# Side-chain swaps in an antibody Fv against a phage head closure protein

The target was a phage head closure protein from Bacteroidaceae, possibly a single domain of it: MQAGLLRDWVEIQQETVERDQLGGETRKWETILRTRARIQDKSGDLKEENREAVFTAIKNVSIRYRPGITRNMRLAWGGENYRILSIDRNRKNMSWDIKCELINE

The starting Fv, with heavy chain (HC) and light chain (LC) each numbered sequentially: VH: QVQLVQSGAEVKKPGSSVKVSCKASGGSLSDYPLSWVRQAPGQGLEWMGGILSIPQKTNYAQKFQGRVTITADESTSTAYMELSSLRSEDTAVYYCARVDDGDDDDDDDDDEFKIIWGQGTTVTVSS VL: QSALTQPASVSASPGQSITISCTGTSSDGEEFADVSWYQQHPGKAPKLLIFDDDDRPSGVSHRFSGSKSGNTASLTISGLQAEDEADYYCSSYLNIIKQVFGTGTKVTVL

Structure prediction before any mutation:
């Protein structure tokens, strides 16, 4: 994968559950990887078919292949968090191609 | 091409500590995870822990929690593993290993996935 | 978390094929996935043979193949040769940092 196409920094985050000695649970997202990425909006989603923000909130993210990336993780970029919809191996580019959608809080 | 060069063999007494270094030459520690793996004589590979340098994040195998400390120095491209309260059972070869994806900047077709291993550091714990 | 289970040893004659199993478990947040296989000759560091369950790095003989079904991964060595006599380890990444190795399999070429 050409490094010049990886223009952005993204964070891959995993939810952790911390239990105290009294059995209480704390859930939080922790960054487990910060890496260069190519980020693209899904172009066909901009036709404004009144399918609202869902189409405009989807990103295609390419990062270099690394083992251990799973669907229960999420991406953080640009002050926003994104849910992973799919993770596909691109063998030619030795990359993960990740489809993700903005998480509205 | 990245190479991992480890510090030399060590002989230690029980109860002491050892600190093994792993220097990445021809590259950096960057955003690729680096693992420490040991192998006692005649035994299998045993993951001890790992570090990601950016953000600096560590994870340790439960067996070594409280005795192992893994750090990295980005300015020298060197990772360290320190094991304290040494016992004879800690006699082993200690390896560092890191993902390498061949990230040269101008040729997509040359990218390939590799795991780079250091040459190993023999630590002997004896009285 | 437990080491992945492998048979302790496997032996066969030159030219035969062998299969080494690697059994793991999946639980919430930690999944038996992204399996790698390593070959280790005595006194040497391990060498990667297979990653991402079935992918082979360049320079590794096509005689080595990987597969995975459910919680069992397999390494197959076809056309067994004397230099294949070594220890073999599977490994799984539980997340980007956290890794687990199998118990190891000694392959003997008769």
């Amino acid at each position: 994968m050409q490094a010049g196409l990886l223009r952005d920094w993204v964070e891959i985050q995993q939810e952790t559950v911390e239990r105290d000695q009294l059995g209480g649970e704390t859930r939080k997202w922790e960054t487990i990887l910060r890496t260069r990425a190519r980020i693209q909006d899904k172009s066909g989603d901009l036709k404004e078919e009144n399918r609202e923000a869902v189409f405009t909130a989807i990103k295609n993210v390419s990062i270099r292949y690394r083992p251990g990336i799973t669907r229960n993780m999420r991406l953080a970029w640009g002050g926003e968090n994104y849910r992973i919809l799919s993770i596909d191996r691109n063998r030619k580019n030795m990359s993960w191609d990740i489809k993700c959608e903005l998480i509205n809080e | 091409q990245v190479q991992l060069v480890q510090s030399g063999a060590e002989v230690k007494k029980p109860g002491s500590s050892v600190k093994v270094s792993c220097k990445a030459s021809g590259g950096s520690l960057s955003d690729y995870p680096l693992s420490w793996v040991r192998q006692a004589p005649g035994q299998g590979l045993e993951w001890m822990g790992g570090i990601l340098s950016i953000p600096q994040k560590t994870n340790y195998a439960q067996k070594f929690q409280g005795r192992v400390t893994i750090t990295a120095d980005e300015s020298t491209s060197t990772a360290y593993m320190e094991l304290s309260s040494l016992r004879s059972e800690d006699t082993a070869v200690y390896y560092c290993a890191r993902v390498d994806d061949g990230d040269d900047d101008d040729d997509d077709d040359d990218d390939e996935f590799k795991i780079i291993w250091g040459q190993g550091t023999t630590v002997t714990v004896s009285s | 978390q437990s080491a992945l289970t492998q048979p302790a040893s496997v032996s066969a004659s030159p030219g035969q094929s062998i299969t080494i199993s690697c059994t793991g478990t999946s639980s919430d947040g930690e999944e038996f996935a992204d399996v790698s296989w390593y070959q280790q000759h005595p006194g040497k560091a391990p060498k990667l043979l297979i990653f991402d369950d079935d992918d082979r790095p360049s320079g590794v003989s096509h005689r080595f193949s990987g597969s995975k079904s459910g919680n069992t991964a397999s390494l197959t060595i076809s056309g067994l040769q004397a230099e294949d006599e070594a220890d073999y380890y599977c490994s799984s990444y539980l997340n980007i940092i956290k890794q687990v190795f199998g118990t190891g399999t000694k392959v003997t070429v008769l």

Every structure, gain, loss and tie described here was computed rather than measured.

## HC E to L at position 112

With E swapped to L at HC position 112, the design was predicted to grip the target about as tightly as the starting Fv, which remained the incumbent. In CDR-H3, the glutamate had only grazed the target's M94, and leucine found no lasting partner. Neither seemed to contribute much.

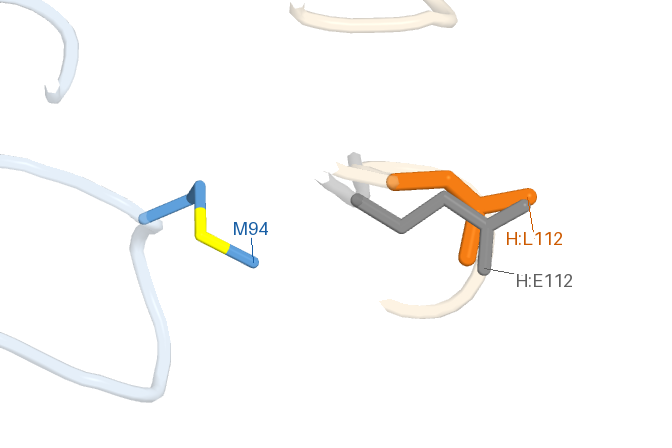
HC E to L at position 112 beside the target's M94, with the old side chain gray, the new one orange and target residues blue. The close-ups each come from a single predicted structure, whose polar contacts are dashed; only those that persist from model to model count as bonds in the text.

## LC D to Y at position 34

D to Y at LC position 34 gave a better predicted binder and became the incumbent. This CDR-L1 aspartate had hydrogen-bonded to the target's Y65 and G68 backbone while resting against P67. Tyrosine packed against the target's P67, G68 and W96 and hydrogen-bonded to the I69 backbone. Its ring probably helped by covering more nonpolar surface while still offering a polar group.

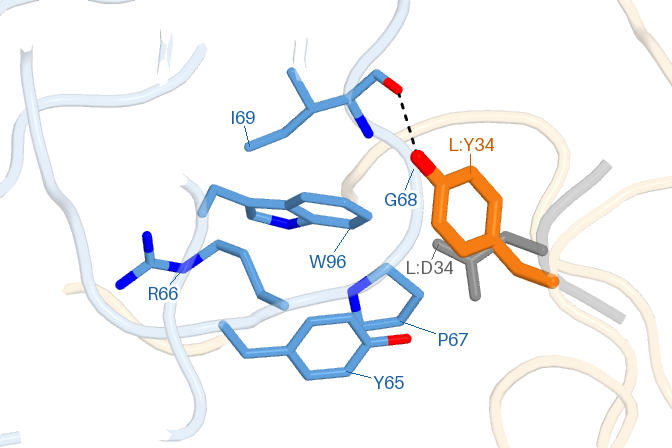
LC D to Y at position 34, with the target's Y65 to I69 and W96.

## HC F to V at position 113 and LC Y to L at position 34

Carrying F to V at HC position 113 and Y to L at LC position 34, the design was expected to bind far less readily, and the incumbent stayed. HC F113, in CDR-H3, had lain against the target's Y65, P67 and M94, with LC Y34 also touching P67. The new complex could not be modelled reliably. Removing both rings may have stripped the cover from this loop, but the blame could not be divided.

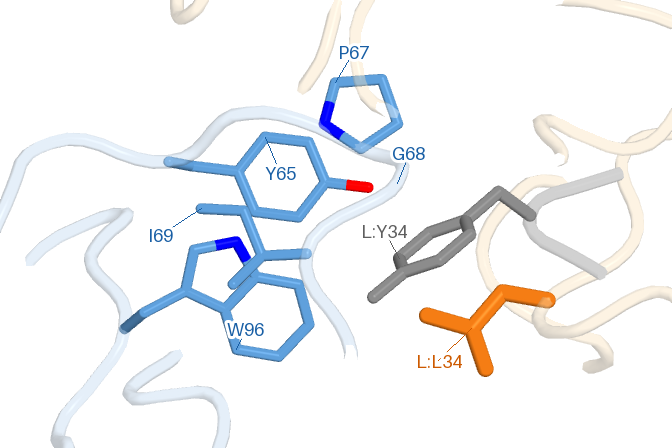
LC Y to L at position 34, with the target's Y65, P67, G68, I69 and W96.

## HC I to E at position 54 and LC Y to F at position 93

After swapping I to E at HC position 54 and Y to F at LC position 93, the modelled grip was about the same, so neither was kept. In CDR-H2, glutamate lost isoleucine's packing against the target's R34 but preserved the hydrogen bond between their backbones, which needs no particular side chain. In CDR-L3, phenylalanine met the target's P67 as tyrosine had.

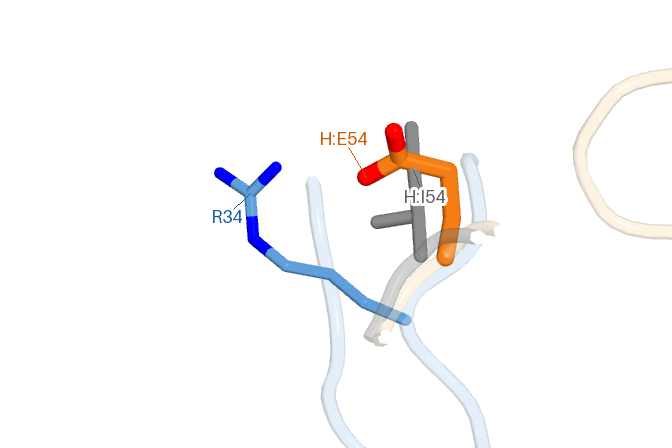
HC I to E at position 54, with the target's R34.

## HC D to S at position 107 and F to R at position 113

D to S at HC position 107 with F to R at HC position 113 made a far worse predicted binder, and both were dropped. No dependable binding arrangement emerged. HC D107 had lacked a stable partner, whereas HC F113 had covered the target's Y65, P67 and M94. A positive charge on that largely nonpolar patch was the likelier problem, although the pairing left this unproven.

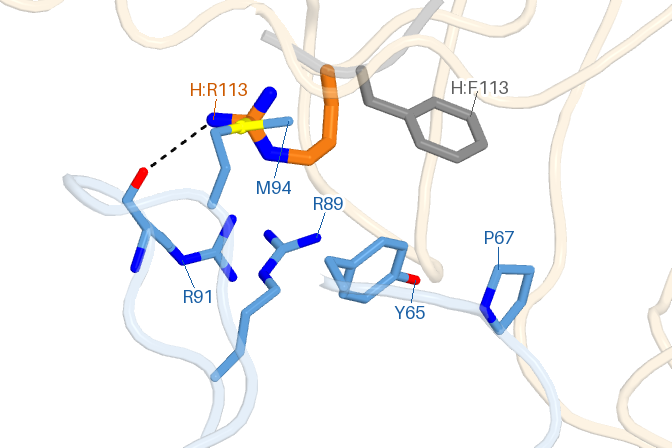
HC F to R at position 113, with the target's Y65, P67, R89, R91 and M94.

## HC Y to I at position 32

With Y to I at HC position 32, the Fv was computed to bind about as before, leaving the incumbent in place. The CDR-H1 tyrosine had leaned on the target's R66, while isoleucine made no persistent contact. That packing appeared dispensable.

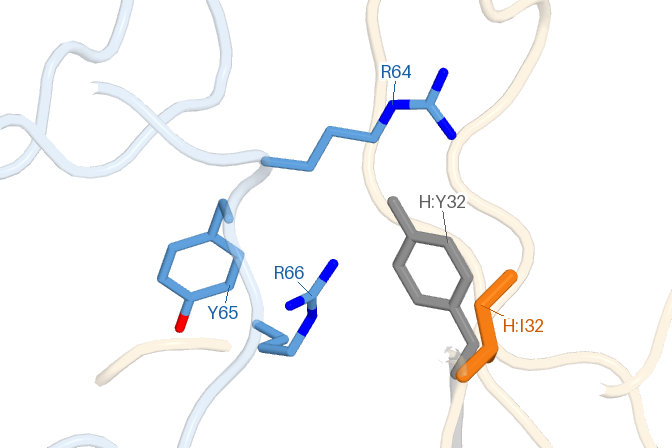
HC Y to I at position 32, with the target's R64, Y65 and R66.

## LC N to L at position 95

Once N was swapped to L at LC position 95, the predicted hold became far looser, and the swap was discarded. This CDR-L3 asparagine had merely brushed the target's P67 and G68, yet the leucine design could not be placed with confidence. Such faint contacts did not explain the loss. Asparagine may have supported the shape of its own loop.

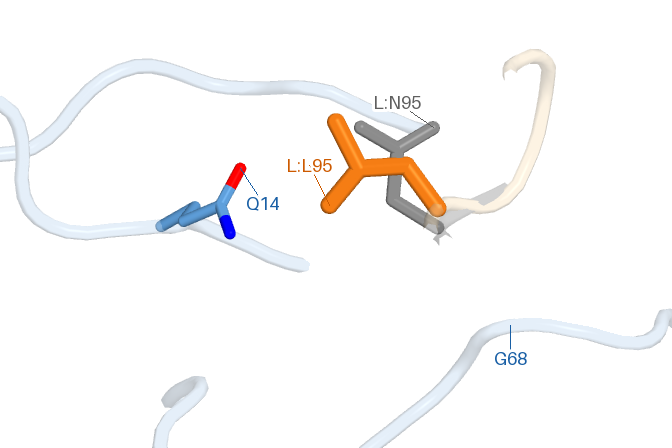
LC N to L at position 95, with the target's Q14 and G68.

## LC Y to F at position 93

Y to F at LC position 93, this time alone, left predicted binding essentially unchanged and was not adopted. Both rings sat against the target's P67, suggesting that the hydroxyl added little.

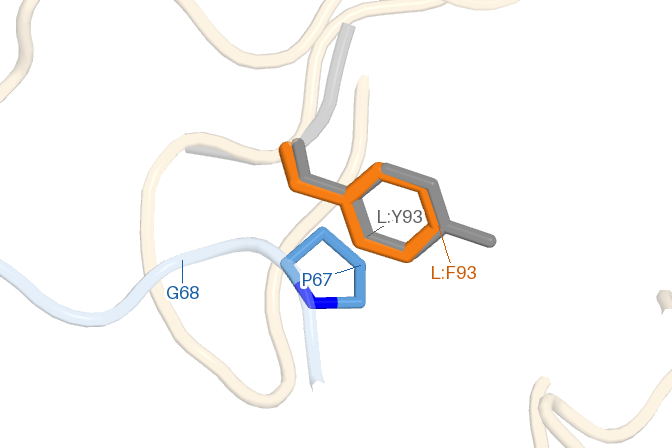
LC Y to F at position 93, with the target's P67 and G68.

## HC F to I at position 113

Bearing F to I at HC position 113, the design was predicted to bind far less readily than the incumbent, which stood. Isoleucine still reached the target's Y65 and M94 but missed P67, and LC F51 lost its packing against the target's M94. Hydrophobicity alone seemed insufficient, since a branched side chain lacks the reach and flat face of a ring.

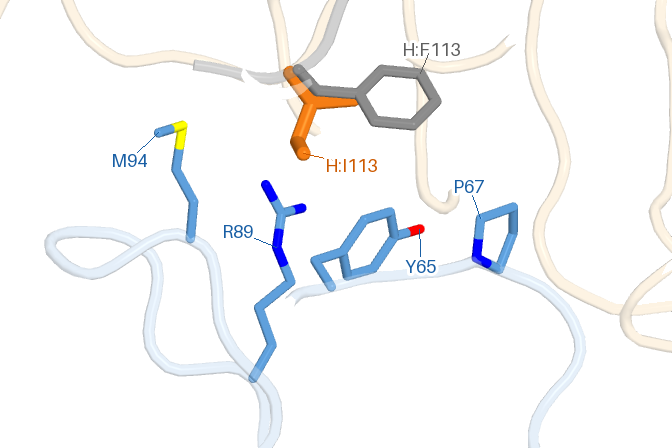
HC F to I at position 113, with the target's Y65, P67, R89 and M94.

## HC F to W at position 113

With F swapped to W at HC position 113, the modelled grip tightened, and this design became the incumbent. Tryptophan touched the same target residues as phenylalanine: Y65, P67 and M94. No new partner explained the gain, but the broader indole ring plausibly covered the patch more fully.

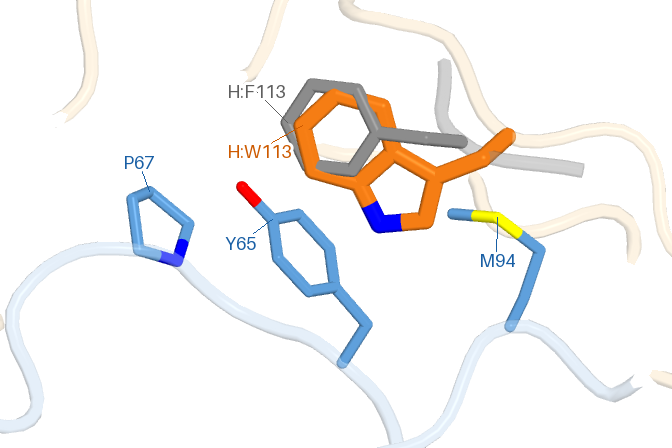
HC F to W at position 113, with the target's Y65, P67 and M94.

## HC D to N at position 101

D to N at HC position 101 produced a worse predicted binder and was set aside. The CDR-H3 aspartate had formed a salt bridge with the target's R64, whereas asparagine only skimmed R64 and Y65. Because the side chains are nearly the same size, the missing negative charge was the likely cause.

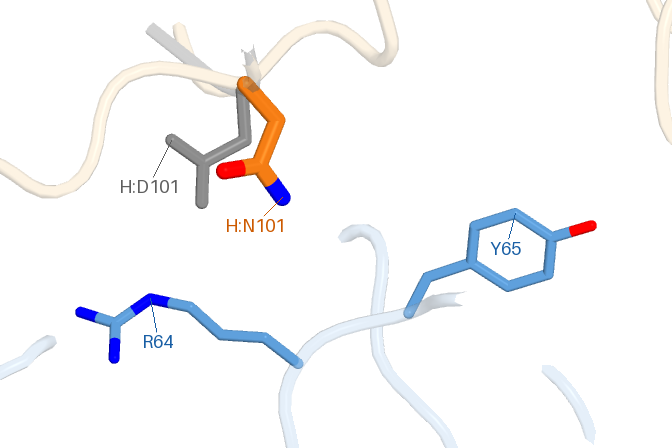
HC D to N at position 101, with the target's R64 and Y65.

## LC F to N at position 51

Given F to N at LC position 51, the Fv was expected to bind far less readily, so the incumbent stayed. This framework phenylalanine had pressed against the target's Y65 and M94. Asparagine held no steady contact, and neighbouring LC D52 stopped packing against the target's Y65 and R89. New contacts elsewhere, including HC V99 against the target's P67, did not compensate. The ring appeared to belong to the core of the interface despite lying outside the CDRs.

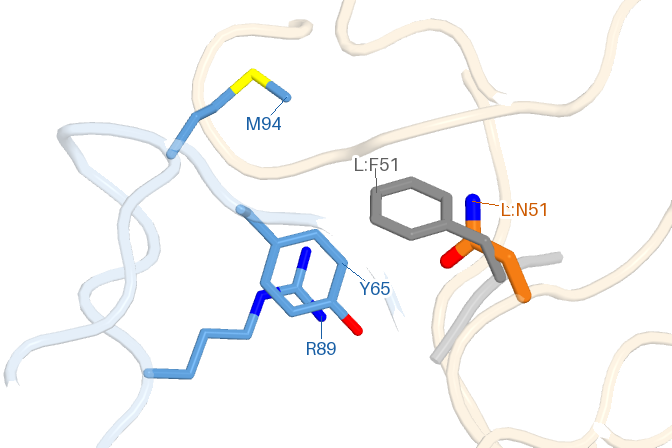
LC F to N at position 51, with the target's Y65, R89 and M94.

## HC W to V at position 113

Once W was swapped to V at HC position 113, the computed grip was far weaker, and tryptophan was retained. Like isoleucine, valine touched the target's Y65 and M94 but fell short of P67. HC D31 also lost its hydrogen bond to the target's T35. The pattern again suggested that this site needed a large aromatic side chain.

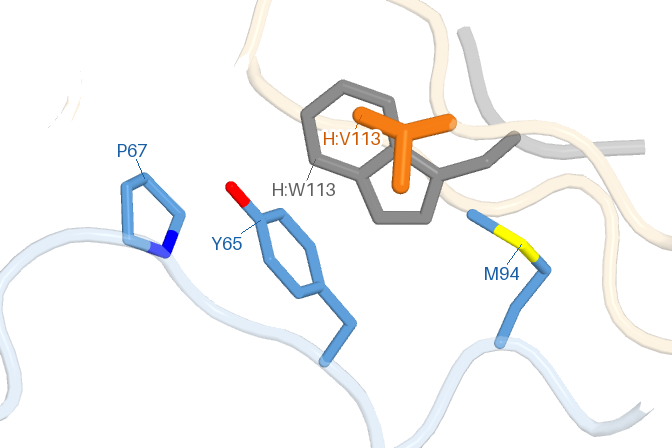
HC W to V at position 113, with the target's Y65, P67 and M94.

## HC D to Y at position 31 and D to E at position 111

D to Y at HC position 31 with D to E at HC position 111 yielded a worse predicted binder, and neither went forward. In CDR-H1, HC D31 had made a hydrogen bond to the target's T35 and a salt bridge with R66. Tyrosine traded these for packing against the target's W9 and a backbone hydrogen bond to R66.

In CDR-H3, HC D111 had scarcely touched the target's M94, while the longer glutamate packed against M1 and hydrogen-bonded to the M1 and Q2 backbone. HC I54 lost its backbone bond with the target's R34. The lost salt bridge may have outweighed the gains, though neither swap was tested alone.

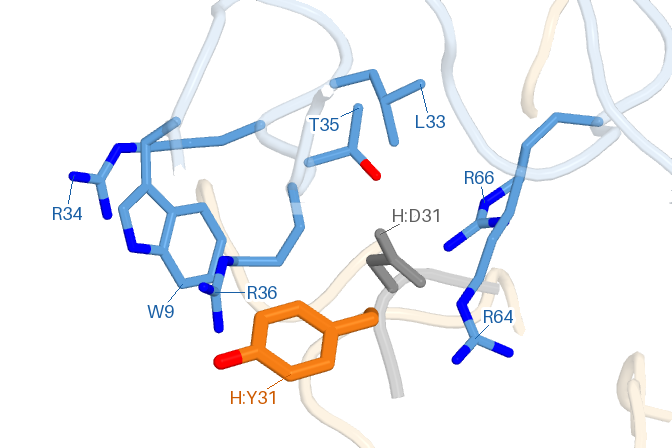
HC D to Y at position 31, with the target's W9, L33 to R36, R64 and R66.

## HC L to D at position 52 and LC Y to F at position 93

With L to D at HC position 52 and Y to F at LC position 93, the design was predicted to bind less readily, and the incumbent held. LC F93 still met the target's P67, and its earlier neutral result pointed to the HC swap.

The CDR-H2 leucine had packed against the target's L33, but aspartate instead formed a salt bridge with R66. HC D31 lost its bonds to the target's R66 and T35, and HC I54 its backbone bond with R34. Despite some new contacts elsewhere, the swap seemed to sacrifice hydrophobic packing for an arginine that already had a partner.

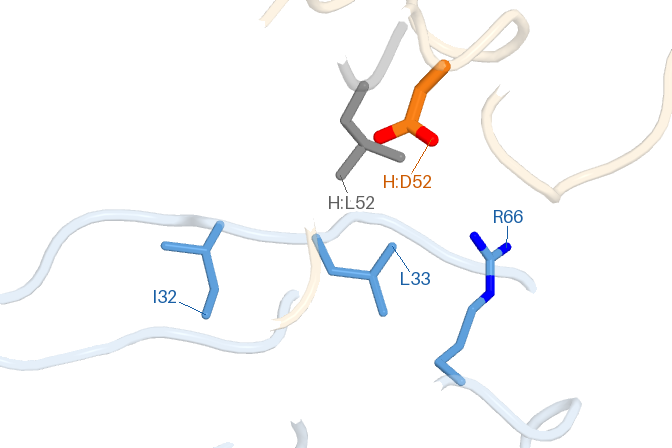
HC L to D at position 52, with the target's I32, L33 and R66.

## HC P to L at position 55 and D to Y at position 111

After swapping P to L at HC position 55 and D to Y at HC position 111, the predicted grip was tighter, and both were carried forward. In CDR-H2, leucine lay along the target's T31 to R34, as proline had. HC K57 gained packing against the target's I32, while HC I54 lost its backbone bond with R34.

HC Y111 replaced a glancing contact with packing against the target's M1 and N93 and hydrogen bonds to the M1 and Q2 backbone. Glutamate had made similar bonds in a design that fared worse, so those alone did not ensure a gain. Added nonpolar contact from either swap could have been responsible.

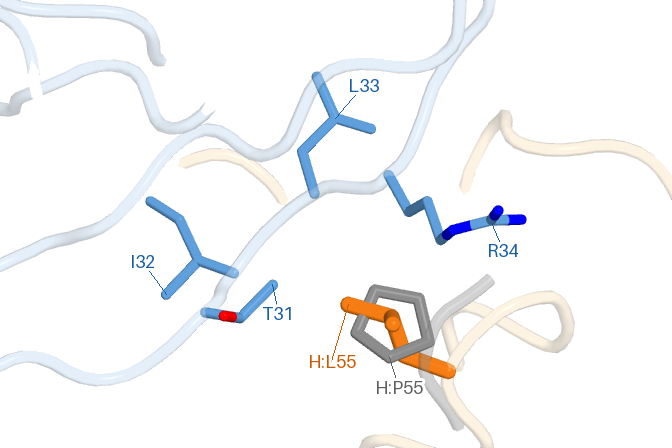
HC P to L at position 55, with the target's T31, I32, L33 and R34.

## The resulting Fv

The best design overall combined LC Y34 with HC L55, Y111 and W113: VH: QVQLVQSGAEVKKPGSSVKVSCKASGGSLSDYPLSWVRQAPGQGLEWMGGILSILQKTNYAQKFQGRVTITADESTSTAYMELSSLRSEDTAVYYCARVDDGDDDDDDDDYEWKIIWGQGTTVTVSS VL: QSALTQPASVSASPGQSITISCTGTSSDGEEFAYVSWYQQHPGKAPKLLIFDDDDRPSGVSHRFSGSKSGNTASLTISGLQAEDEADYYCSSYLNIIKQVFGTGTKVTVL

It was predicted to bind far better than the starting Fv, with moderate confidence in the modelled interface.

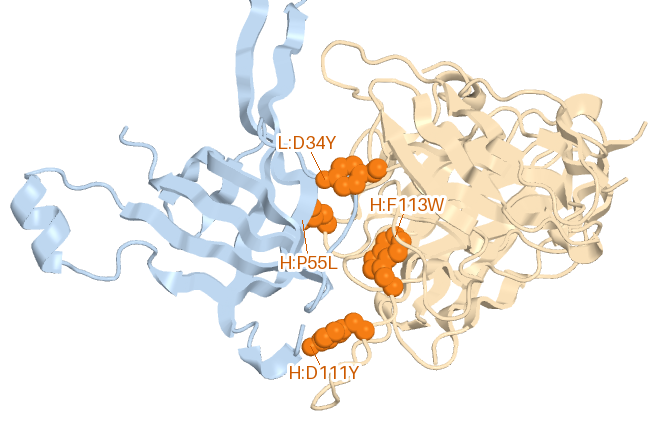
The whole final complex, with the target pale blue, the binder pale orange and side chains that differ from the start as orange spheres.

## What this target wanted

Above all, the predictions favored aromatic cover around the target's Y65, P67 and M94. Tryptophan did best at HC 113, supported by phenylalanine at LC 51, tyrosine at LC 34 and either tyrosine or phenylalanine at LC 93. Along the target's T31 to R34 strand they favored leucine at HC 52, and leucine at HC 55 in combination with tyrosine at HC 111 near the target's N terminus.

Acidic side chains suited the target's arginines. HC D31 paired with the target's R66, while LC D52, D54 and D55, never swapped, engaged R89 and R91. Aspartate was also favored at HC 101, although HC D103 held the salt bridge to the target's R64 in the final model.

The predictions argued against smaller aliphatic residues at HC 113, asparagine at LC 51 or HC 101, aspartate at HC 52 and leucine at LC 95. Arginine at HC 113, tyrosine at HC 31 and leucine at LC 34 were also suspect, though each was seen only alongside another swap.